# Varying a nanobody against a heavy-metal-associated domain

The starting design is a 123-residue nanobody with no reliably predicted resting place on its target, a heavy-metal-associated domain-containing protein from Phycisphaerae. All structures and binding outcomes here are computational estimates and have not been measured.

Target: MSTDVSKDQLVLIAIQGMHCHKCEIAITKALSAIPGVFEVEVDFNSGQASVLFDASRVQVSHLVAAVNDTGYQTTGFTQREAV

Starting design: DVQLVESGGGLVQAGGSLRLSCAASGFTISHHLMYWGRQAPGKGREWVSGIFPISGRMYYASSVKGRFTISRDNAKNTLYLQMNNLKPEDTALYYCATELKDLSLGGHLVQYWGQGTQVTVSS

Here is the predicted structure of the unmutated complex.
């Protein structure tokens, strides 16, 4: 079985104030709970979250809001369009 | 200084193989989404393949899936693209890229890419 993930969207969210793996876990949990999110990786060293999601079900604004609701400030995002 | 330097491109016959390298300096690739893109003459940039920082999970454009393999060596801070069964339509300038948070710009993401390495596939 082959999943063509290049048709989904990938967003990279810049996050301030992450200092440890506990921060990563909290943000990962919040983002992963959103229906339509397929993959989440949060890295406090880079201050970034990488999120693969179904753009027909989820908007980037919803992902940003979910991060902000955990108490961490977002300072921007970059979105990759599907091929 | 952040720097990405691609190498390994060249002229190759259709059906052939090449392995591209991207040596990164100024940051640690293991904490960032790393990816390859390409730009054919007269066309826009096309996303080719990416690798997630924590899991190492790999993603591919449908046009290259099954033929190209992204990988990395975190100890050498180097990203790779193994290209097999090359076709004339794979002819392009190939570049590696990432986004880094820039504290001098208020923590906004800044895209970095190398100068690229030319891959030319003859029929």
């Amino acid at each position: 079985m082959s999943t063509d993930v290049s048709k989904d969207q990938l967003v990279l969210i810049a996050i301030q104030g992450m200092h440890c793996h506990k921060c990563e876990i909290a943000i990962t949990k919040a983002l992963s709970a959103i229906p339509g999110v397929f993959e989440v990786e949060v890295d406090f060293n880079s201050g970034q979250a990488s999120v693969l999601f179904d753009a027909s079900r989820v908007q980037v604004s919803h992902l940003v809001a979910a991060v902000n609701d955990t108490g961490y400030q977002t300072t921007g995002f970059t979105q990759r369009e599907a091929v | 200084d952040v720097q990405l330097v691609e190498s390994g491109g060249g002229l190759v016959q259709a059906g052939g193989s090449l392995r591209l390298s991207c040596a990164a300096s100024g940051f640690t690739i293991s904490h960032h989404l790393m990816y390859w893109g390409r730009q054919a003459p007269g066309k826009g940039r096309e996303w080719v393949s990416g690798i997630f920082p924590i899991s190492g999970r790999m993603y591919y454009a449908s046009s290259v899936k099954g033929r190209f393999t992204i990988s990395r060596d975190n100890a050498k801070n180097t990203l790779y693209l193994q290209m097999n069964n090359l076709k004339p339509e794979d002819t392009a300038l190939y570049y590696c890229a990432t986004e880094l948070k820039d504290l001098s710009l208020g923590g906004h993401l800044v895209q970095y890419w190398g100068q690229g390495t030319q891959v030319t596939v003859s029929s």

Residues are numbered sequentially along each chain, without an antibody numbering scheme. Every replacement is in the binder, whose binding loops are CDR1, CDR2 and CDR3. Each trial is built on and compared with the best design so far, called the reference.

1. Gly107→Ser adds a small polar side chain in CDR3, where no contacts can yet be assigned. The variant is predicted to bind less tightly than the reference and is dropped. Its placement also stays uncertain, leaving no contacts to explain the loss.

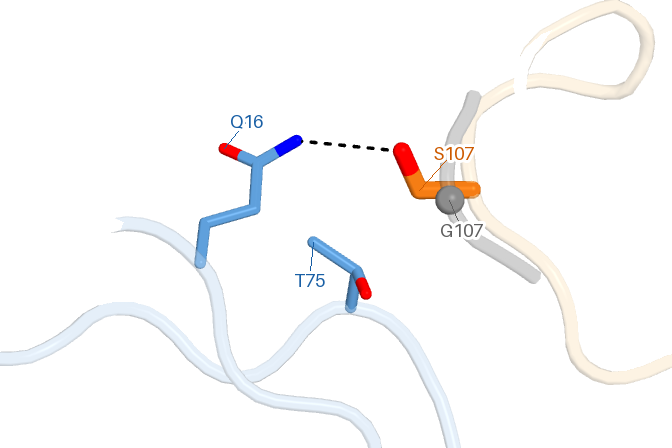
Gly107→Ser with target Gln16 and Thr75, showing the old residue in gray, the new one in orange and the target's residues in blue. Dashes in these pictures mark polar contacts in a single prediction; the text goes by what most predictions agree on, which may be fewer bonds.

2. His31→Leu trades a polar CDR1 ring, with no established partners, for a hydrocarbon. In terms of predicted binding, this makes the binder inferior to the reference, so histidine stays. Lost hydrogen-bonding ability may matter, though neither design has a dependable pose.

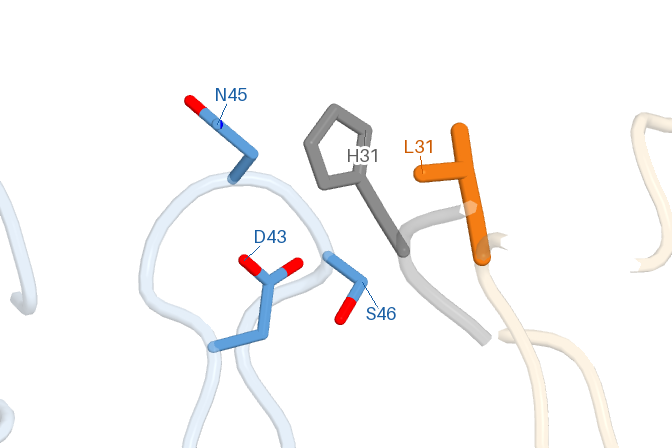
His31→Leu with target Asp43, Asn45 and Ser46.

3. Leu100→Phe puts an aromatic ring at a CDR3 position whose contacts are unknown. Taken on its own, it appears to disfavor binding in the model and is set aside. The pose remains unresolved, so poor accommodation of the larger ring is only a guess.

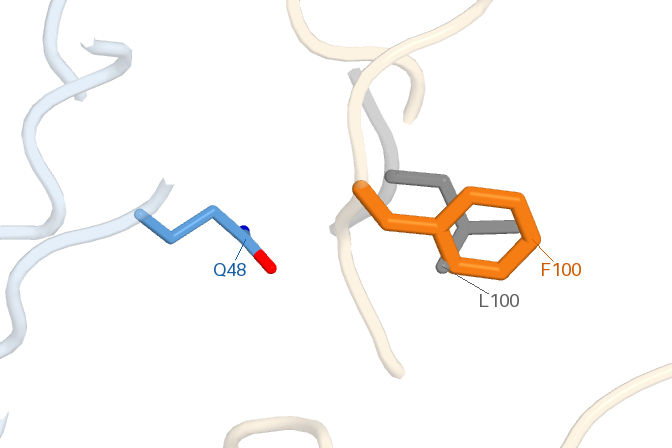
Leu100→Phe with target Gln48.

4. Glu99→Lys, Lys101→Glu and Gly107→Asp reverse two charges and add another in the still unplaced CDR3. If tested, the combination is expected to come out behind the reference, and it is not kept. No clear pose emerges, and no single replacement can be blamed.

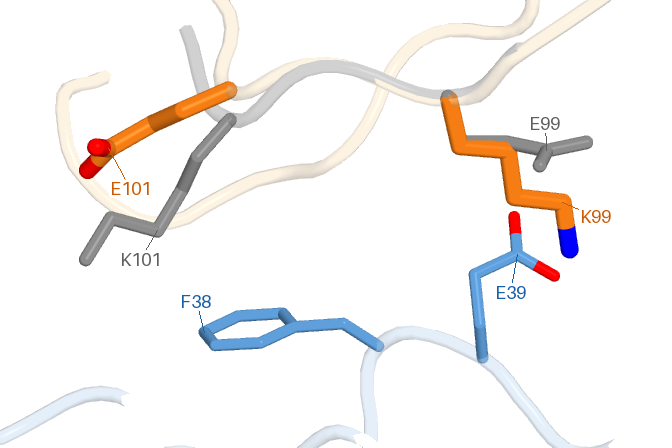
Glu99→Lys and Lys101→Glu with target Phe38 and Glu39, the old binder laid onto the new pose.

5. Ile54→Lys gives a positive charge to a hydrophobic CDR2 position with no assignable contacts. The computed interface is likely better, and this variant becomes the reference. The binder now has a credible pose, in which Lys54 forms a salt bridge with target Glu24, hydrogen-bonds to the backbone of target Val42 and rests against Asp43, while its own backbone bonds to target Glu41. A long, positive side chain plausibly anchors the loop on this acidic patch as isoleucine cannot.

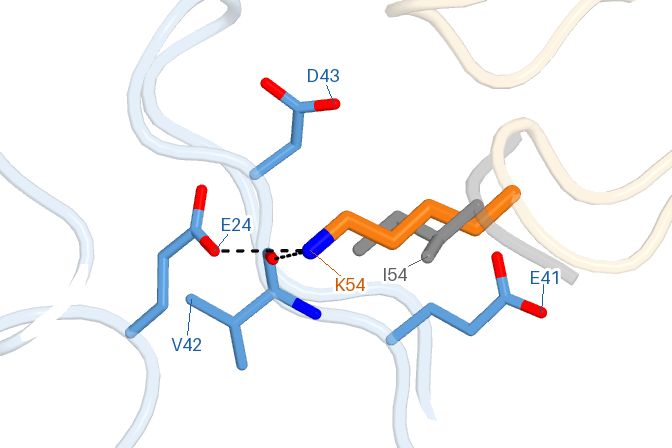
Ile54→Lys with target Glu24, Glu41, Val42 and Asp43.

6. Gly107→Arg enlarges a CDR3 residue whose backbone hydrogen-bonds to target Gln16. The variant is expected to bind more weakly than the reference and is dropped. Its pose becomes uncertain. Since even serine fares worse here, the loop may need glycine's small size or backbone freedom.

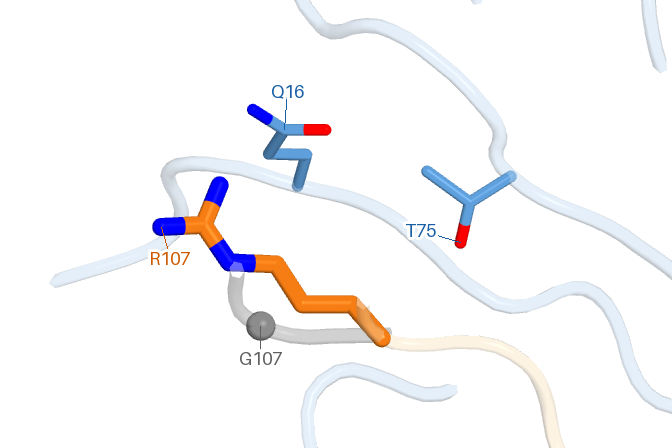
Gly107→Arg with target Gln16 and Thr75.

7. His108→Ser shortens a CDR3 side chain lying against target Thr75. In predicted binding, the result is on par with the reference, which is retained. Serine only grazes Thr75, and binder Arg57 loses its packing with target Glu39. The histidine ring apparently contributes little.

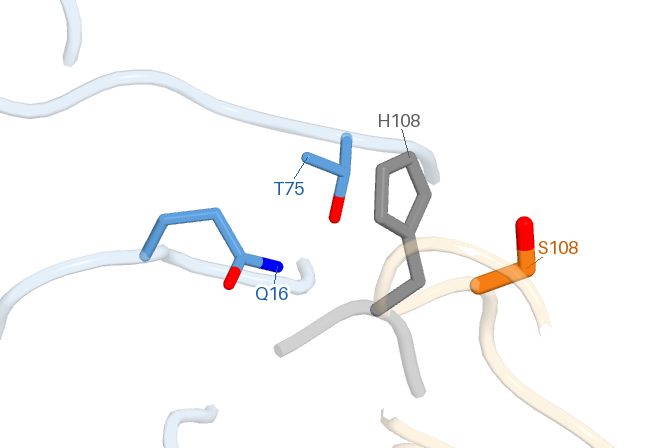
His108→Ser with target Gln16 and Thr75.

8. Phe52→His alters a CDR2 ring that sits against target Leu10, Glu41 and Ser50. On its own, it appears to disfavor modelled binding strongly, so phenylalanine stays. The binder no longer settles into a clear position. A smaller, more polar ring probably covers this strand surface poorly.

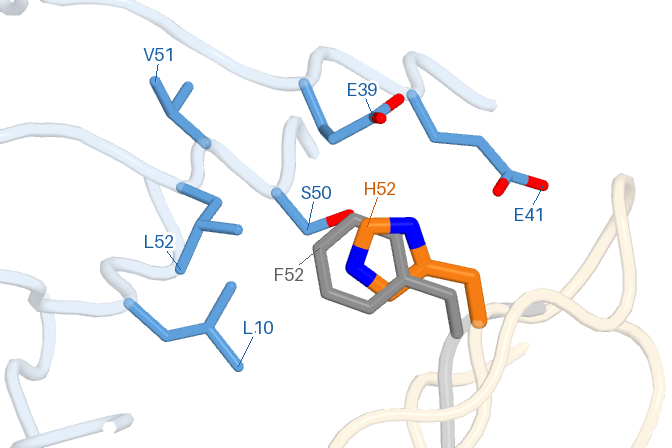
Phe52→His with target Leu10, Glu39, Glu41, Ser50, Val51 and Leu52.

9. Ser55→Asp changes a CDR2 residue that hydrogen-bonds to target Glu41 through both backbone and side chain. The variant is predicted to come out far behind the reference and is discarded. No reliable pose remains. Aspartate presumably removes a hydrogen-bond donor while setting one negative charge beside another.

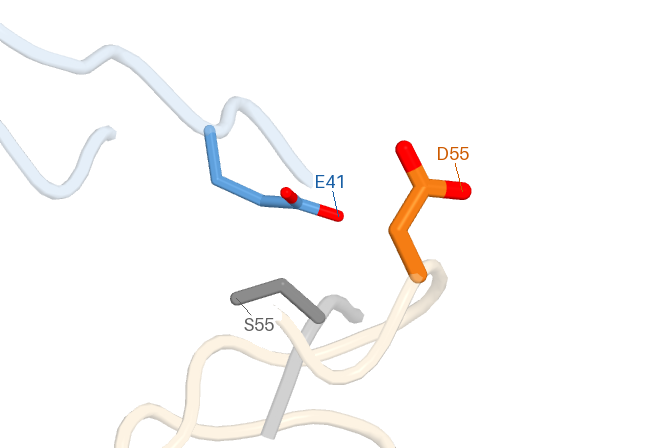
Ser55→Asp with target Glu41.

10. Pro53→Gly replaces a CDR2 residue that just brushes target Glu41 and Ser50. The computed interface is likely worse than that of the reference, and proline stays. The variant cannot be placed with confidence. With so little direct contact, proline may serve mainly to hold its neighbors in shape.

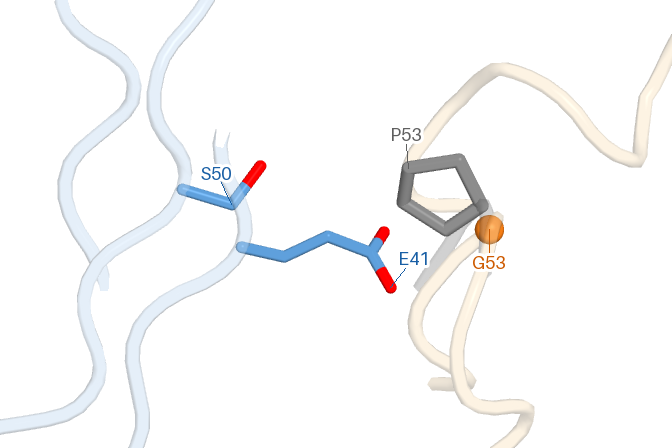
Pro53→Gly with target Glu41 and Ser50.

11. Tyr59→Phe removes the hydroxyl from a CDR2 ring touching target Leu52 and Ala82. The variant is predicted to bind about as well as the reference and is not adopted. Phenylalanine keeps only the Leu52 contact. Binder Lys101 gains a hydrogen bond to target Gln16, while binder Lys54 loses its bond to target Val42. The hydroxyl seems dispensable.

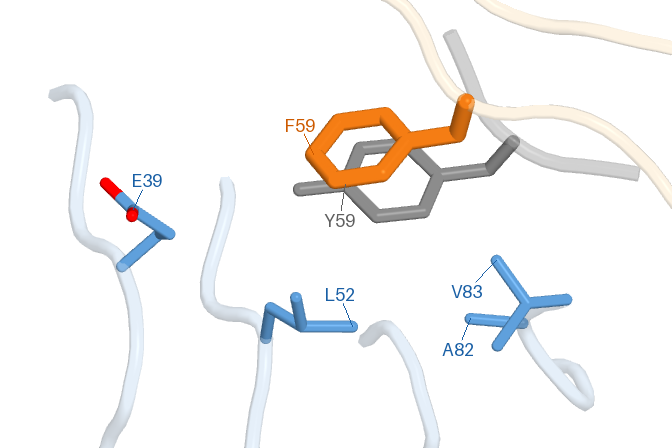
Tyr59→Phe with target Glu39, Leu52, Ala82 and Val83.

12. Glu99→Met neutralizes a CDR3 residue that leans on target Leu12 and bonds through its backbone to target Gln48. In modelled binding, this leaves the binder comparable to the reference, so glutamate stays. Methionine keeps both contacts and adds target Thr78, while binder Trp47 loses contact with target Arg80. The gain and loss may offset each other.

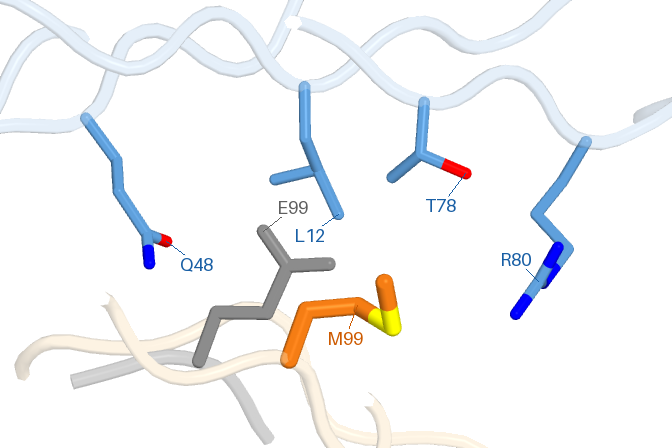
Glu99→Met with target Leu12, Gln48, Thr78 and Arg80.

13. His31→Asn and His32→Tyr in CDR1 accompany Pro53→Ala in CDR2. In the reference, His31 hydrogen-bonds to target Asp43, lies against Asn45 and bonds through its backbone to Ser46. His32 also touches target Ser46, and Pro53 skims target Glu41 and Ser50. Together, the replacements appear to disfavor predicted binding and are dropped. The pose is no longer defined. The single replacements at 31 and 53 make both positions suspects, but this trial cannot separate them.

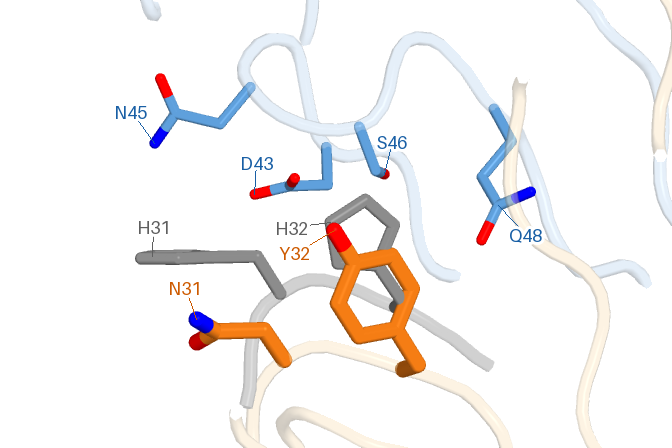
His31→Asn and His32→Tyr with target Asp43, Asn45, Ser46 and Gln48.

14. His32→Ser, Gly107→Tyr and His108→Tyr change CDR1 and CDR3 residues that contact target Ser46, Gln16 and Thr75, respectively. If tested, this variant is expected to fall far behind the reference, and it is discarded. It has no trustworthy pose. Losing Gly107 is a plausible cause, given the other trials there, although its share is not isolated.

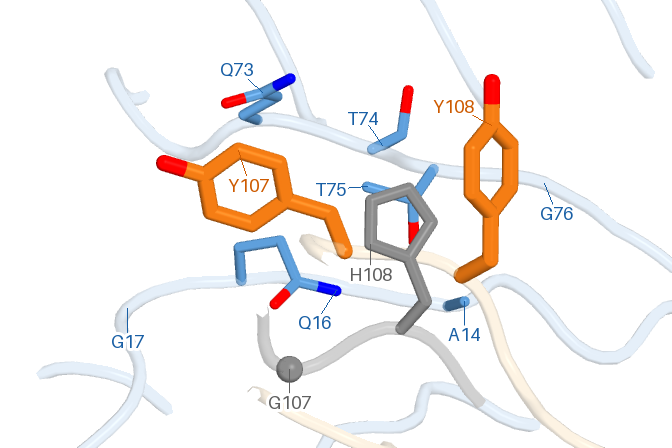
Gly107→Tyr and His108→Tyr, laid onto the earlier design's pose, with target Ala14, Gln16, Gly17 and Gln73 through Gly76.

15. Leu100→Ile moves the branch point of a CDR3 side chain with no consistent target contact. The computed interface is likely better, making this the new reference. Isoleucine lightly touches target Gln48, and binder Tyr59 shifts from target Leu52 to Leu10. Branching near the backbone may shape the loop more suitably than leucine or phenylalanine does.

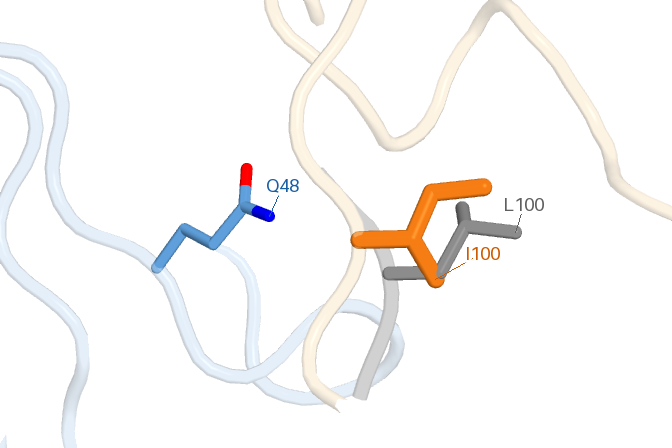
Leu100→Ile with target Gln48.

16. Met58→Ala trims a CDR2 side chain that makes no lasting contact with the target. The variant is predicted to bind more tightly than the reference and takes its place. Alanine makes no lasting contact either, so the contacts do not explain the gain.

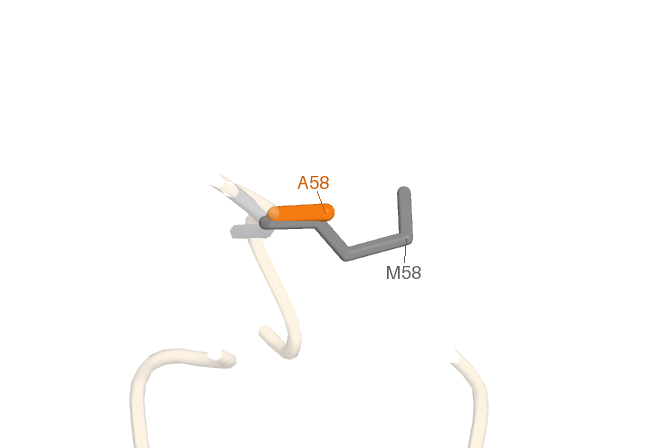
Met58→Ala, with no target residue close enough to be drawn.

17. His32→Gln and Tyr35→Gln in CDR1 come with Gln111→Leu in CDR3. Beforehand, His32 rests on target Ser46, Tyr35 both presses against and hydrogen-bonds to target Arg80, and Gln111 grazes that arginine. In predicted binding, the combination is far superior to the reference, and all three are kept. Gln32 brushes target Ser46 and Gln48, Gln35 retains the hydrogen bond to Arg80, and Leu111 has no regular partner. Binder Tyr59 and Ala61 now reach target Val83, and binder Glu99 hydrogen-bonds to target Thr78, while binder Phe52 leaves target Leu10. The binder may be seating itself differently, but no one replacement can take the credit.

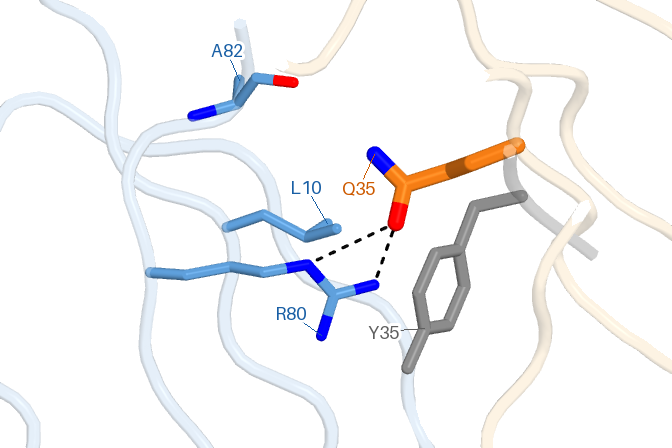
Tyr35→Gln with target Leu10, Arg80 and Ala82.

The best design overall is that of trial 17, predicted to bind far better than the start. It carries His32→Gln, Tyr35→Gln, Ile54→Lys, Met58→Ala, Leu100→Ile and Gln111→Leu.

Final design: DVQLVESGGGLVQAGGSLRLSCAASGFTISHQLMQWGRQAPGKGREWVSGIFPKSGRAYYASSVKGRFTISRDNAKNTLYLQMNNLKPEDTALYYCATEIKDLSLGGHLVLYWGQGTQVTVSS

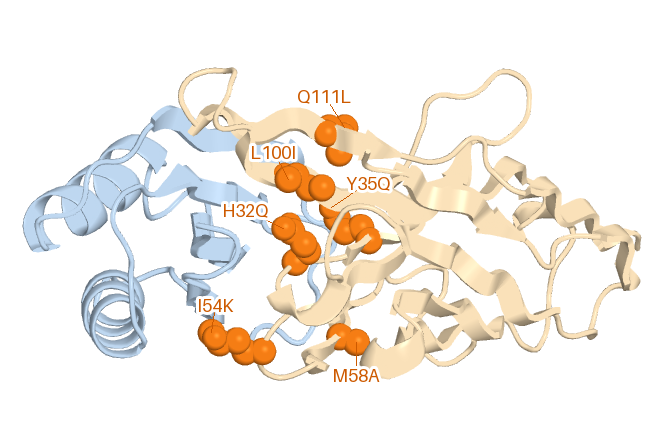
The whole final complex, with the target in pale blue, the binder in pale orange and the side chains that differ from the start as orange spheres.

The predictions favor a CDR2 that complements the target's acidic patch. In the final model, binder Lys54 forms salt bridges with target Glu24 and Asp43, binder Arg57 pairs with target Glu39, and binder Ser55 offers target Glu41 a small, neutral hydrogen-bond donor. Beside them, the binder does best with a nonpolar aromatic ring at 52 and proline at 53. In CDR1, His31 and Gln35 supply polar partners for target Asp43 and Arg80, respectively.

Across the target's strands, the favored design relies largely on packing. Binder Leu33 covers target Leu10 and Ser50, and binder Leu109 meets target Leu12, Ala14 and Phe77, though neither leucine is varied here. Binder Trp47, Tyr59 and Ala61 gather around target Val83, while binder Lys101 hydrogen-bonds to target Gln16. Isoleucine at 100 and alanine at 58 are preferred despite little or no contact, and Gln32, Gln35 and Leu111 are supported as a set. Phenylalanine at 59, methionine at 99 and serine at 108 each appear tolerated.

The predictions argue against a negative charge at binder position 55, a polar ring at 52, a flexible glycine at 53, leucine at 31, phenylalanine at 100, and giving up the glycine at 107.